# A helical minibinder against a PAS domain protein

We began with a minibinder of 81 residues that laid two helices against a largely helical face of its target, a PAS domain-containing protein from Azospirillaceae.

The target sequence, possibly just one domain of that protein: MRLLHDYWDILRGDRAFPNSSEIEVVDLPVSPGGVMLVDVAPNQMAFTLHWVGTDYVLWLRRDSTGLQLEDLPPSPNTVPFAQMLRRSADNGLPQTRSLPAVPSMTIPAAELVVLPLGGLDGKVARLLVGCAFDRKRRGLQVVG

The starting design: SYALRRRIRDLAESLARLHELQRILQPGYVQSVERYQRDTGASGGVRAHQRSQIALKARILPGAARRIARVQRELDAARAA

The predicted pose of the binder on its target:
């Protein structure tokens, strides 16, 4: 996840953040499975999960592409995740956080980064999310 | 001192990540240039997009190199102190 943060930081240069048009998932220096793109509504009040990498299925407990954040199944992780998205959208700064596993719900531990991307009006219009999940659990899921 | 040793470790880790980033991105840049040179029959819109992607990657790689140089200088200075 620090690798994705470094990429974003180099790309933005002297700007507060890159424009969303400069980001394509296939060009990122990390696995697409750990990437999420979140659209920020023009009034900055709502988040839509525009594109969700396959590694997030266990963490979010469903395929979440196209859902609004508020429509996700509740878990101990949804509140801190929403807070990260809100903070990054509001202040235009990266957010990083480690979230613990929730074994009773089969939710892996996660290291998250949220990186703001700009729109046409210079406000945050999209959030680039990167996550590193417990690799042992990903291997078990693939087999199982 | 503990603080100095921690700074040296953090700088070395940052340097290793930046080298890894450079290693990942450089083949993609070369491939993008080769594809552009090969796809002479593509539409004007496709070629404009291809040029934008090449320009983007051409900006990122020198940016990574400049950051590597800066972090290397800071690491060298910290080790000399």
């Amino acid at each position: 996840m620090r690798l994705l943060h470094d990429y974003w930081d180099i790309l933005r240069g002297d700007r507060a953040f890159p424009n969303s048009s400069e980001i394509e998932v296939v060009d990122l220096p990390v696995s697409p499975g750990g990437v999420m793109l979140v659209d920020v509504a023009p009034n900055q009040m709502a988040f839509t999960l525009h594109w969700v990498g396959t590694d997030y299925v266990l963490w979010l407990r469903r395929d979440s592409t196209g859902l609004q954040l508020e429509d996700l199944p509740p878990s101990p992780n949804t509140v801190p995740f929403a807070q990260m998205l809100r903070r990054s959208a509001d202040n235009g700064l990266p957010q990083t956080r480690s979230l613990p596993a929730v074994p009773s719900m089969t939710i892996p531990a996660a290291e998250l980064v949220v990186l703001p991307l700009g729109g046409l009006d210079g406000k945050v219009a999209r959030l680039l999310v990167g996550c590193a999940f417990d690799r042992k659990r990903r291997g078990l899921q693939v087999v199982g | 001192s503990y603080a100095l040793r921690r700074r040296i470790r953090d700088l070395a880790e940052s340097l290793a990540r930046l080298h890894e980033l450079q290693r990942i991105l450089q083949p993609g840049y070369v491939q993008s240039v080769e594809r552009y040179q090969r796809d002479t029959g593509a539409s004007g819109g496709v070629r404009a997009h291809q040029r934008s992607q090449i320009a983007l990657k051409a900006r990122i790689l020198p940016g990574a190199a400049r950051r590597i140089a800066r972090v290397q200088r800071e690491l060298d200075a910290a080790r000399a102190a």

In the binder's first helix, L18, L21, I24 and L25 covered a surface made of target L3, D6, Y7 and P29, while R17 paired with target D6. In the second helix, L56 and I60 gathered around target L11. Beside them, binder K57, R59 and R67 formed salt bridges to target D27, E22 and D9, respectively.

Keep in mind that every structure here was predicted, and every outcome came from a computed score rather than an experiment. Each mutant was made from the best design so far and compared with it.

## The second helix at target I10 and L11

Let's take A64M first. This alanine, on the binder's second helix, only grazed target I10. The mutant was far inferior by the score, and the starting design stayed. With methionine there, the binder could not be placed reliably, so we had no new contacts to inspect. Perhaps the long side chain did not fit beside the target's isoleucine.

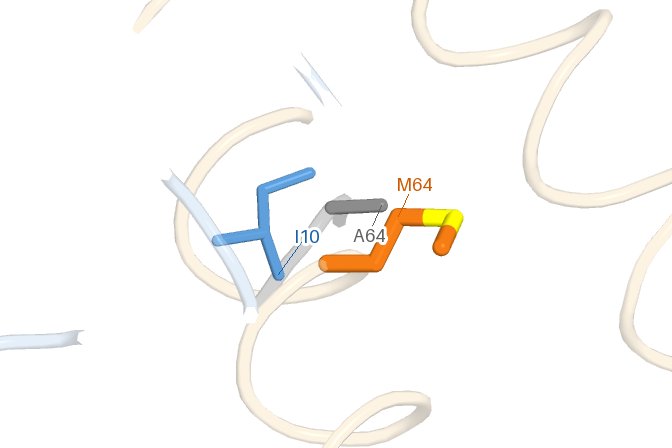
A64M beside target I10, with the old side chain in gray, the new one in orange and target residues in blue. Each close-up shows one of several predicted models, with close polar atoms joined by dashes; a bond that most other predictions lack is treated as absent in the text.

I60V+A64V changed the same alanine along with the isoleucine one turn away, which rested on target Y7 and L11. The pair was computed to be favorable and became the best design so far. V60 kept both contacts and V64 settled against target I10, although binder R67 stopped packing against target D9. Two compact hydrophobic side chains may have matched this surface more evenly, but this mutant could not tell us which mattered.

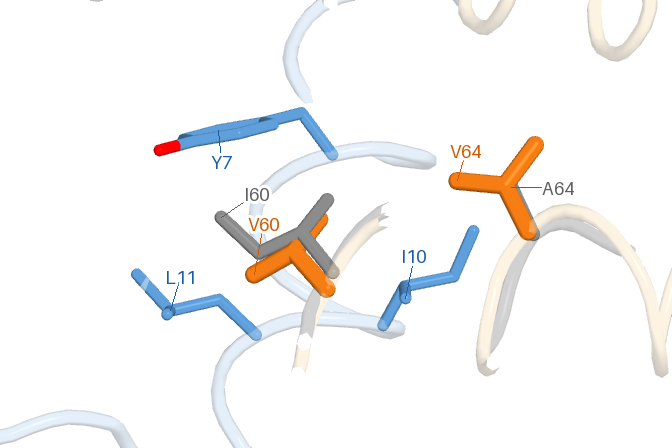
I60V+A64V with target Y7, I10 and L11.

## The acidic stretch from target E22 to D27

Now move back along the second helix to Q53R, where the glutamine had just brushed target E24 and D27. This mutation was expected to enhance affinity, and it was carried forward. The arginine formed salt bridges to both acids, lay against target E24 and gave a hydrogen bond to the backbone of target E22. Binder E20 also gained a contact with target L3. A long, positive side chain with several hydrogen bond donors probably suited this cluster of oxygens.

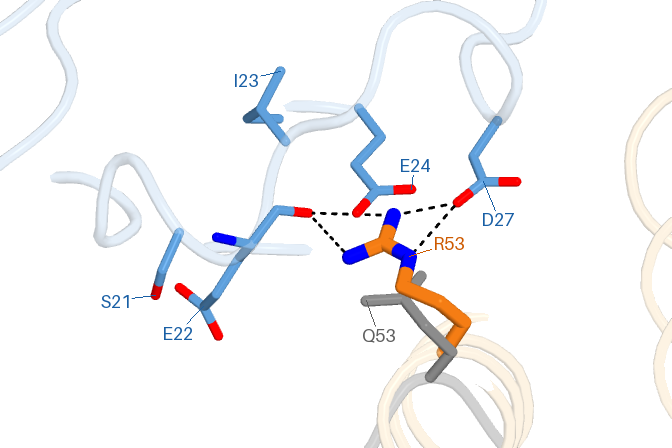
Q53R with target S21, E22, I23, E24 and D27.

R53Y put an aromatic ring in place of that arginine, with its links to target E22, E24 and D27. The computed effect was strongly unfavorable. Tyrosine scarcely reached target D27, and the binder shifted. Its S52 and A55 found new contacts, but L56 left target L11 and E22, and K57 lost its salt bridge. Apparently a neutral ring could not anchor the helix as arginine had, and R53 stayed.

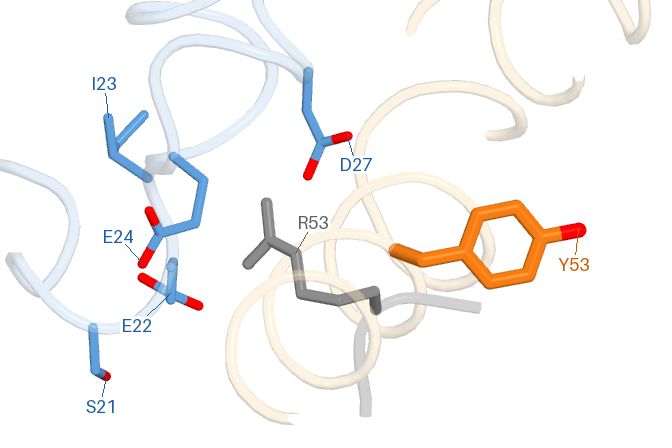
R53Y with target S21 through E24 and D27.

In K57R+V64L, the lysine had packed against target D27 and paired with its charge, while the valine had sat on target I10. By the score, this mutant was markedly inferior. R57 kept the salt bridge without the packing, and L64 still met target I10. However, binder R53 no longer lay against target E24, and V60 left target Y7. Either larger side chain might have disturbed the seating of the helix.

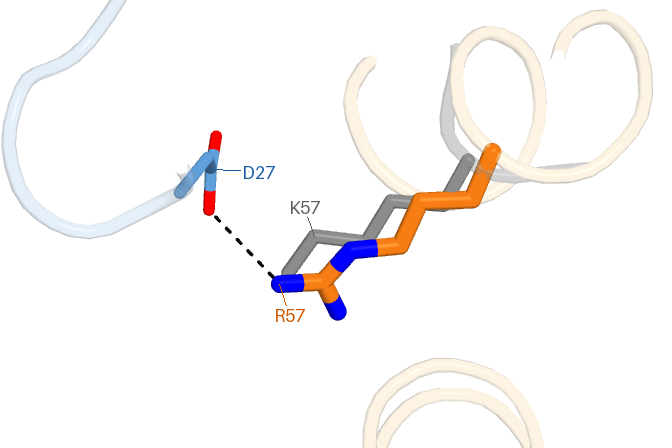
K57R beside target D27.

## Around target Y7, L11 and E22

Next came R59P+G63I. Binder R59 had bonded to the backbone of target L11 and paired with target E22, despite the nearby positive charge of target R15. G63 had hardly met target I10. Together the mutations were expected to reduce affinity sharply. Proline made no lasting contact. I63 and V60 both leaned on target I10, but V60 left target L11, and binder H49 and R53 lost their hydrogen bonds to target E24 and E22. Proline may have distorted the helix, or the added bulk may have tilted it.

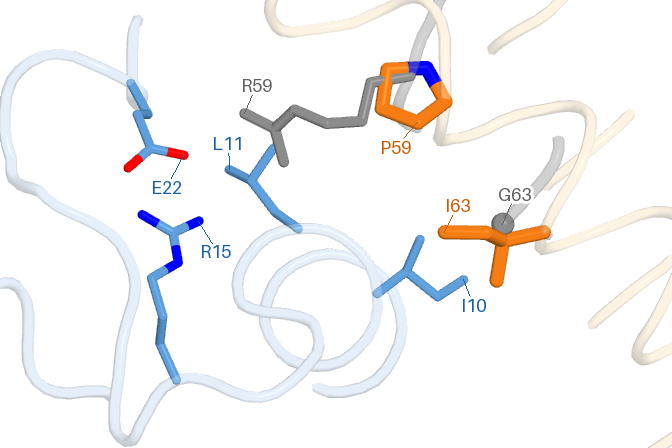
R59P+G63I with target I10, L11, R15 and E22.

L25G+R59M removed the same arginine, together with a first-helix leucine that rested on target Y7. This combination was computed to be unfavorable. Neither new residue held on to the target, and binder V60 also lost target Y7. The cost could have come from thinner hydrophobic cover, from the missing polar bonds, or from both.

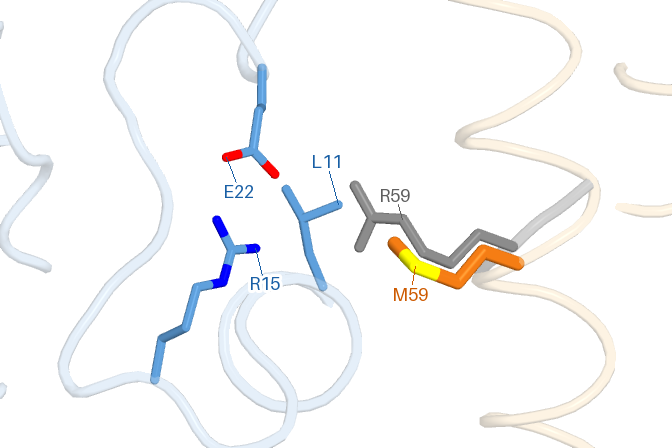
R59M with target L11, R15 and E22.

R53Y+R67M replaced two arginines, the first engaged with target E22, E24 and D27, the second with target D9 and I10. A large reduction in affinity was expected. M67 kept the contact with target I10 but had no charge for target D9, and Y53 only skimmed target D27. The binder shifted, losing the L56 contacts and the H49 hydrogen bond. That resembled R53Y alone, so the tyrosine was probably enough to explain it.

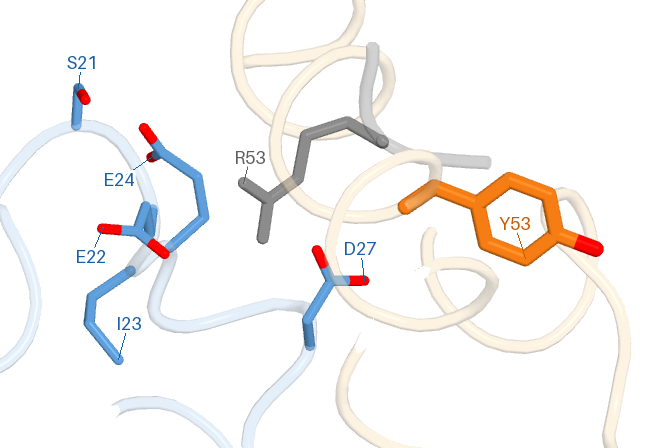
R53Y with target S21, E22, I23, E24 and D27.

## Binder position 64 and its neighbors

What about V64K, which put a charge where valine had rested on target I10? It was computed to be highly unfavorable, and no dependable binding arrangement emerged. Like methionine, lysine is long and flexible, and it would also pay a penalty for burying its charge against an isoleucine. The best design so far still carried Q53R+I60V+A64V.

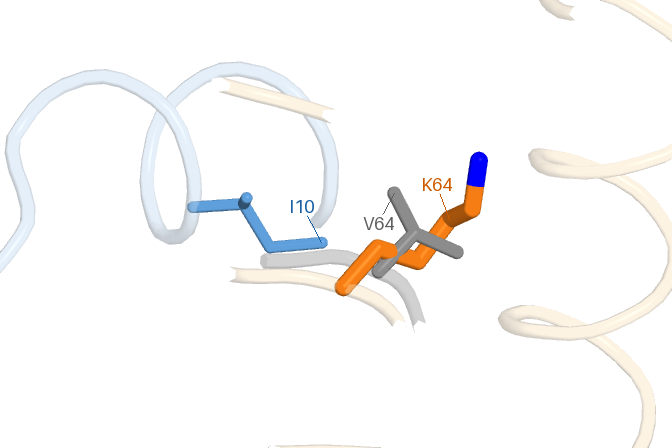
V64K beside target I10.

P62S+A69E changed two second-helix residues that had no regular contact with the target. This mutant was superior by the score, and both mutations were kept. Neither new residue engaged the target either, so the contacts did not explain the gain. Removing a proline may have steadied the helix, but that mutation was never tested alone.

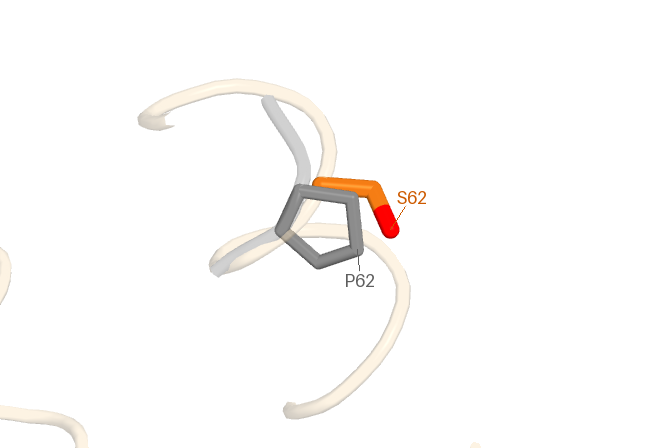
P62S, with no target residue near enough to be drawn.

On that new background, V64A returned the valine that sat on target I10 to the original alanine. The score was essentially unchanged, and valine stayed. Alanine made only a glancing contact, but binder V60 now reached target I10, and binder R17 and L21 reached target L3. So valine at 64 was dispensable here, which hinted that I60V had mattered more in the earlier pair.

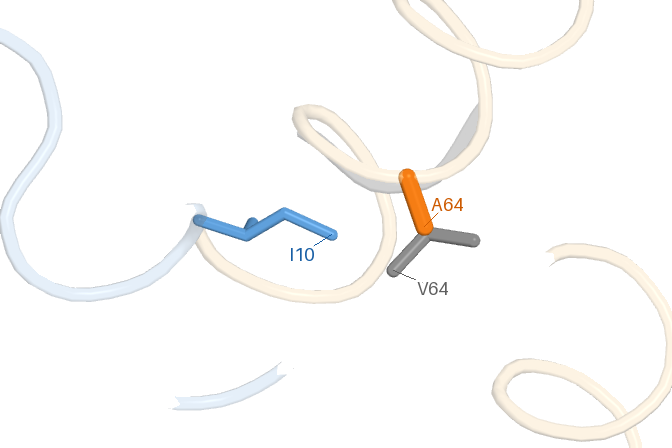
V64A beside target I10.

## Across the two helices

Let's cross to the first helix for R17A+L25I. The arginine had paired with target D6 while lying against the like-charged target R2, and the leucine had covered target Y7. No real change in affinity was expected, and the pair was not kept. A17 still touched target R2, while I25 only brushed target Y7 and P29. Losing a salt bridge may have been offset by relieving a repulsion.

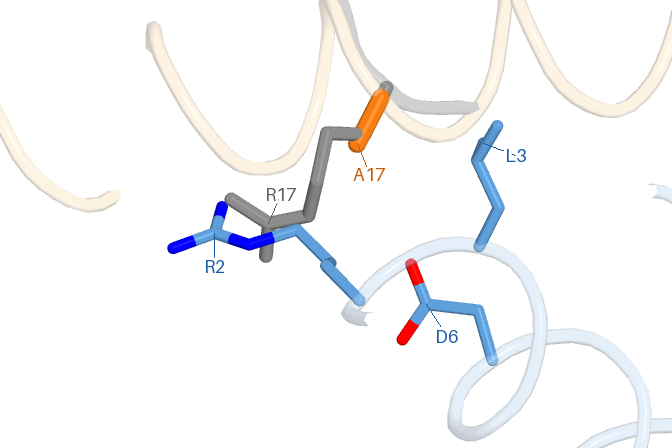
R17A with target R2, L3 and D6.

Q26F+V64L changed a first-helix glutamine that had no steady partner, plus the valine on target I10. It was computed to be about neutral and was set aside. F26 stayed out of the interface, and L64 packed where valine had. Leucine thus seemed tolerable at 64, which pointed to K57R as the likelier cause of the loss in K57R+V64L, although the backgrounds differed.

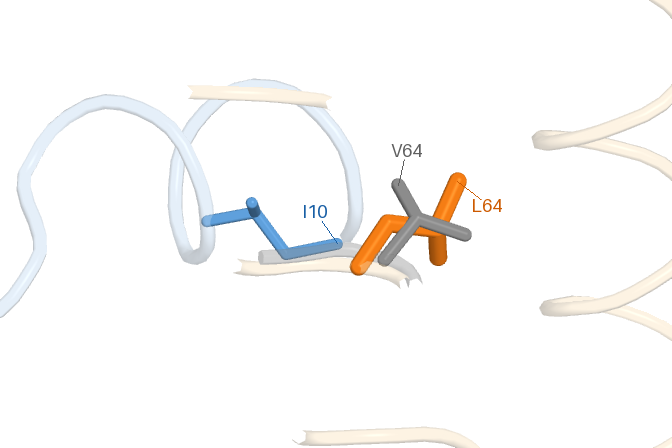
V64L beside target I10.

R17K kept a positive charge where the arginine had met target R2 and D6. The mutant was level with the best design so far by the score, so arginine remained. Lysine lost the salt bridge and only grazed target R2 and L3, while binder L21 picked up target L3. Again, the bridge to target D6 appeared to add little overall.

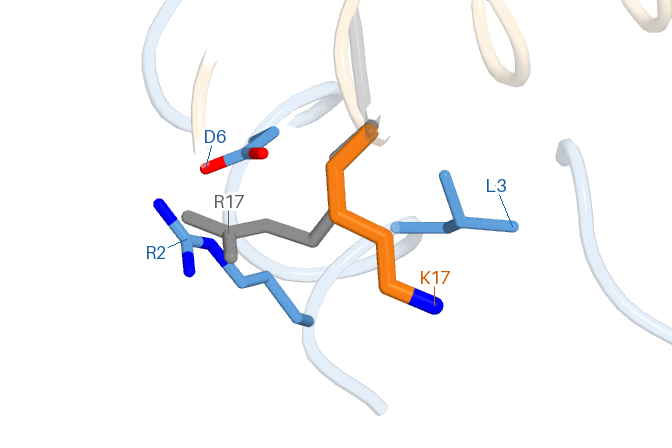
R17K with target R2, L3 and D6.

L21F+R53Y involved both helices. The leucine had nestled among target D6, Y7 and P29, and the arginine had held target E22, E24 and D27. This pair was expected to reduce affinity greatly, and the predicted complex was too uncertain to give contacts. Since R53Y was already damaging alone, we could not tell whether phenylalanine added a problem of its own.

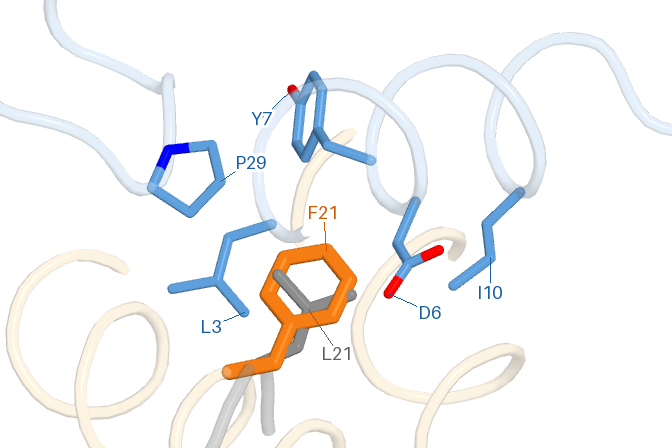
L21F with target L3, D6, Y7, I10 and P29.

R53K+G63I exchanged that same arginine for another positive residue and enlarged the glycine that skimmed target I10. The result was much inferior by the score. Lysine kept the packing and salt bridge with target E24, but missed target D27 and the backbone of target E22. I63 pressed on target I10, while binder V60 left target L11 and binder L21 left target D6. Charge alone may not have sufficed at 53. Still, both mutants containing G63I lost the same V60 contact, so bulk at 63 was also a suspect.

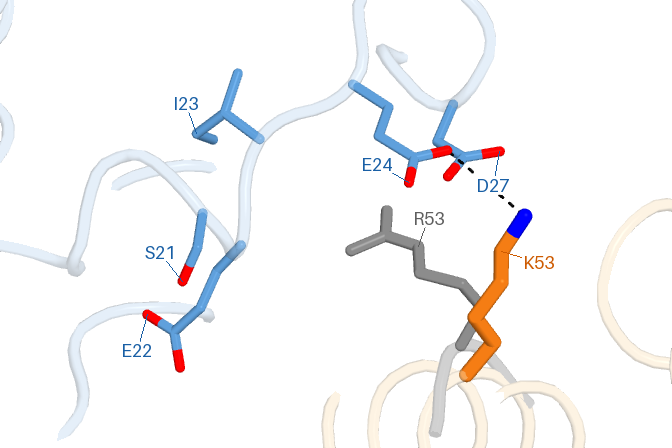
R53K with target S21 through E24 and D27.

In H49Y+S52D, on the second helix, the histidine had been hydrogen bonded to target E24, and the serine had no consistent contact. The computed effect was neither favorable nor unfavorable, and the pair was not adopted. Tyrosine preserved the hydrogen bond, and aspartate found no partner. Binder R53 lost its salt bridge to target E24, suggesting that its other bonds mattered more.

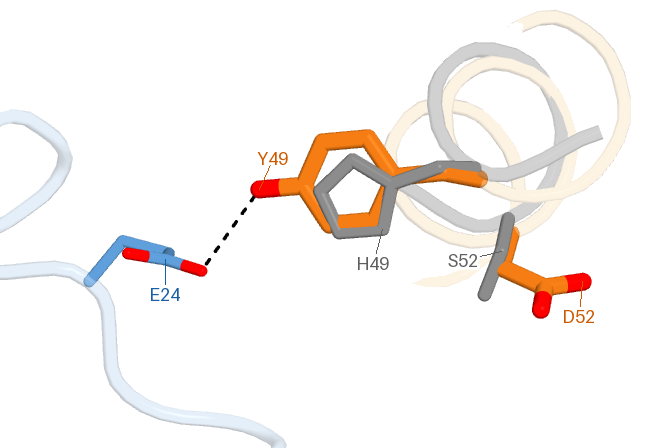
H49Y+S52D beside target E24.

## The whole interface

The best design overall carried Q53R+I60V+P62S+A64V+A69E. It was far superior to the start by the score, and its interface was predicted with confidence.

Its sequence: SYALRRRIRDLAESLARLHELQRILQPGYVQSVERYQRDTGASGGVRAHQRSRIALKARVLSGVARRIERVQRELDAARAA

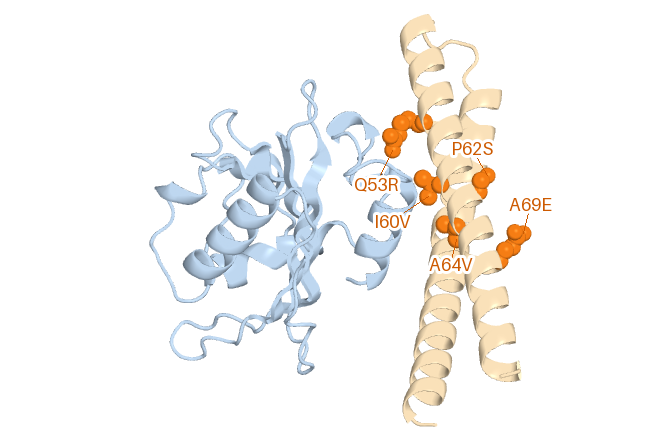
The final complex, with the target in pale blue, the binder in pale orange and the side chains that differ from the start as orange spheres.

So what did this target want? The predictions favored a hydrophobic center bordered by positive charge. The clearest preference was arginine at binder position 53, reaching target E24, D27 and the backbone of E22. Binder K57, R59 and R67 supplied further salt bridges, though each was changed only alongside another mutation. In the center, binder L21, I24, L25, L56 and V60 covered target Y7, L11 and P29 with aliphatic side chains. Position 64, facing target I10, accepted alanine, valine or leucine. Position 17 was forgiving, and either histidine or tyrosine could supply the hydrogen bond from 49.

The predictions disfavored tyrosine at 53 and methionine or lysine at 64. With less certainty, because the mutations came in pairs, they also argued against lysine at 53, arginine at 57, bulk at 63, and stripping the contacts from 25 and 59. On similarly paired evidence, they leaned toward a second helix free of proline.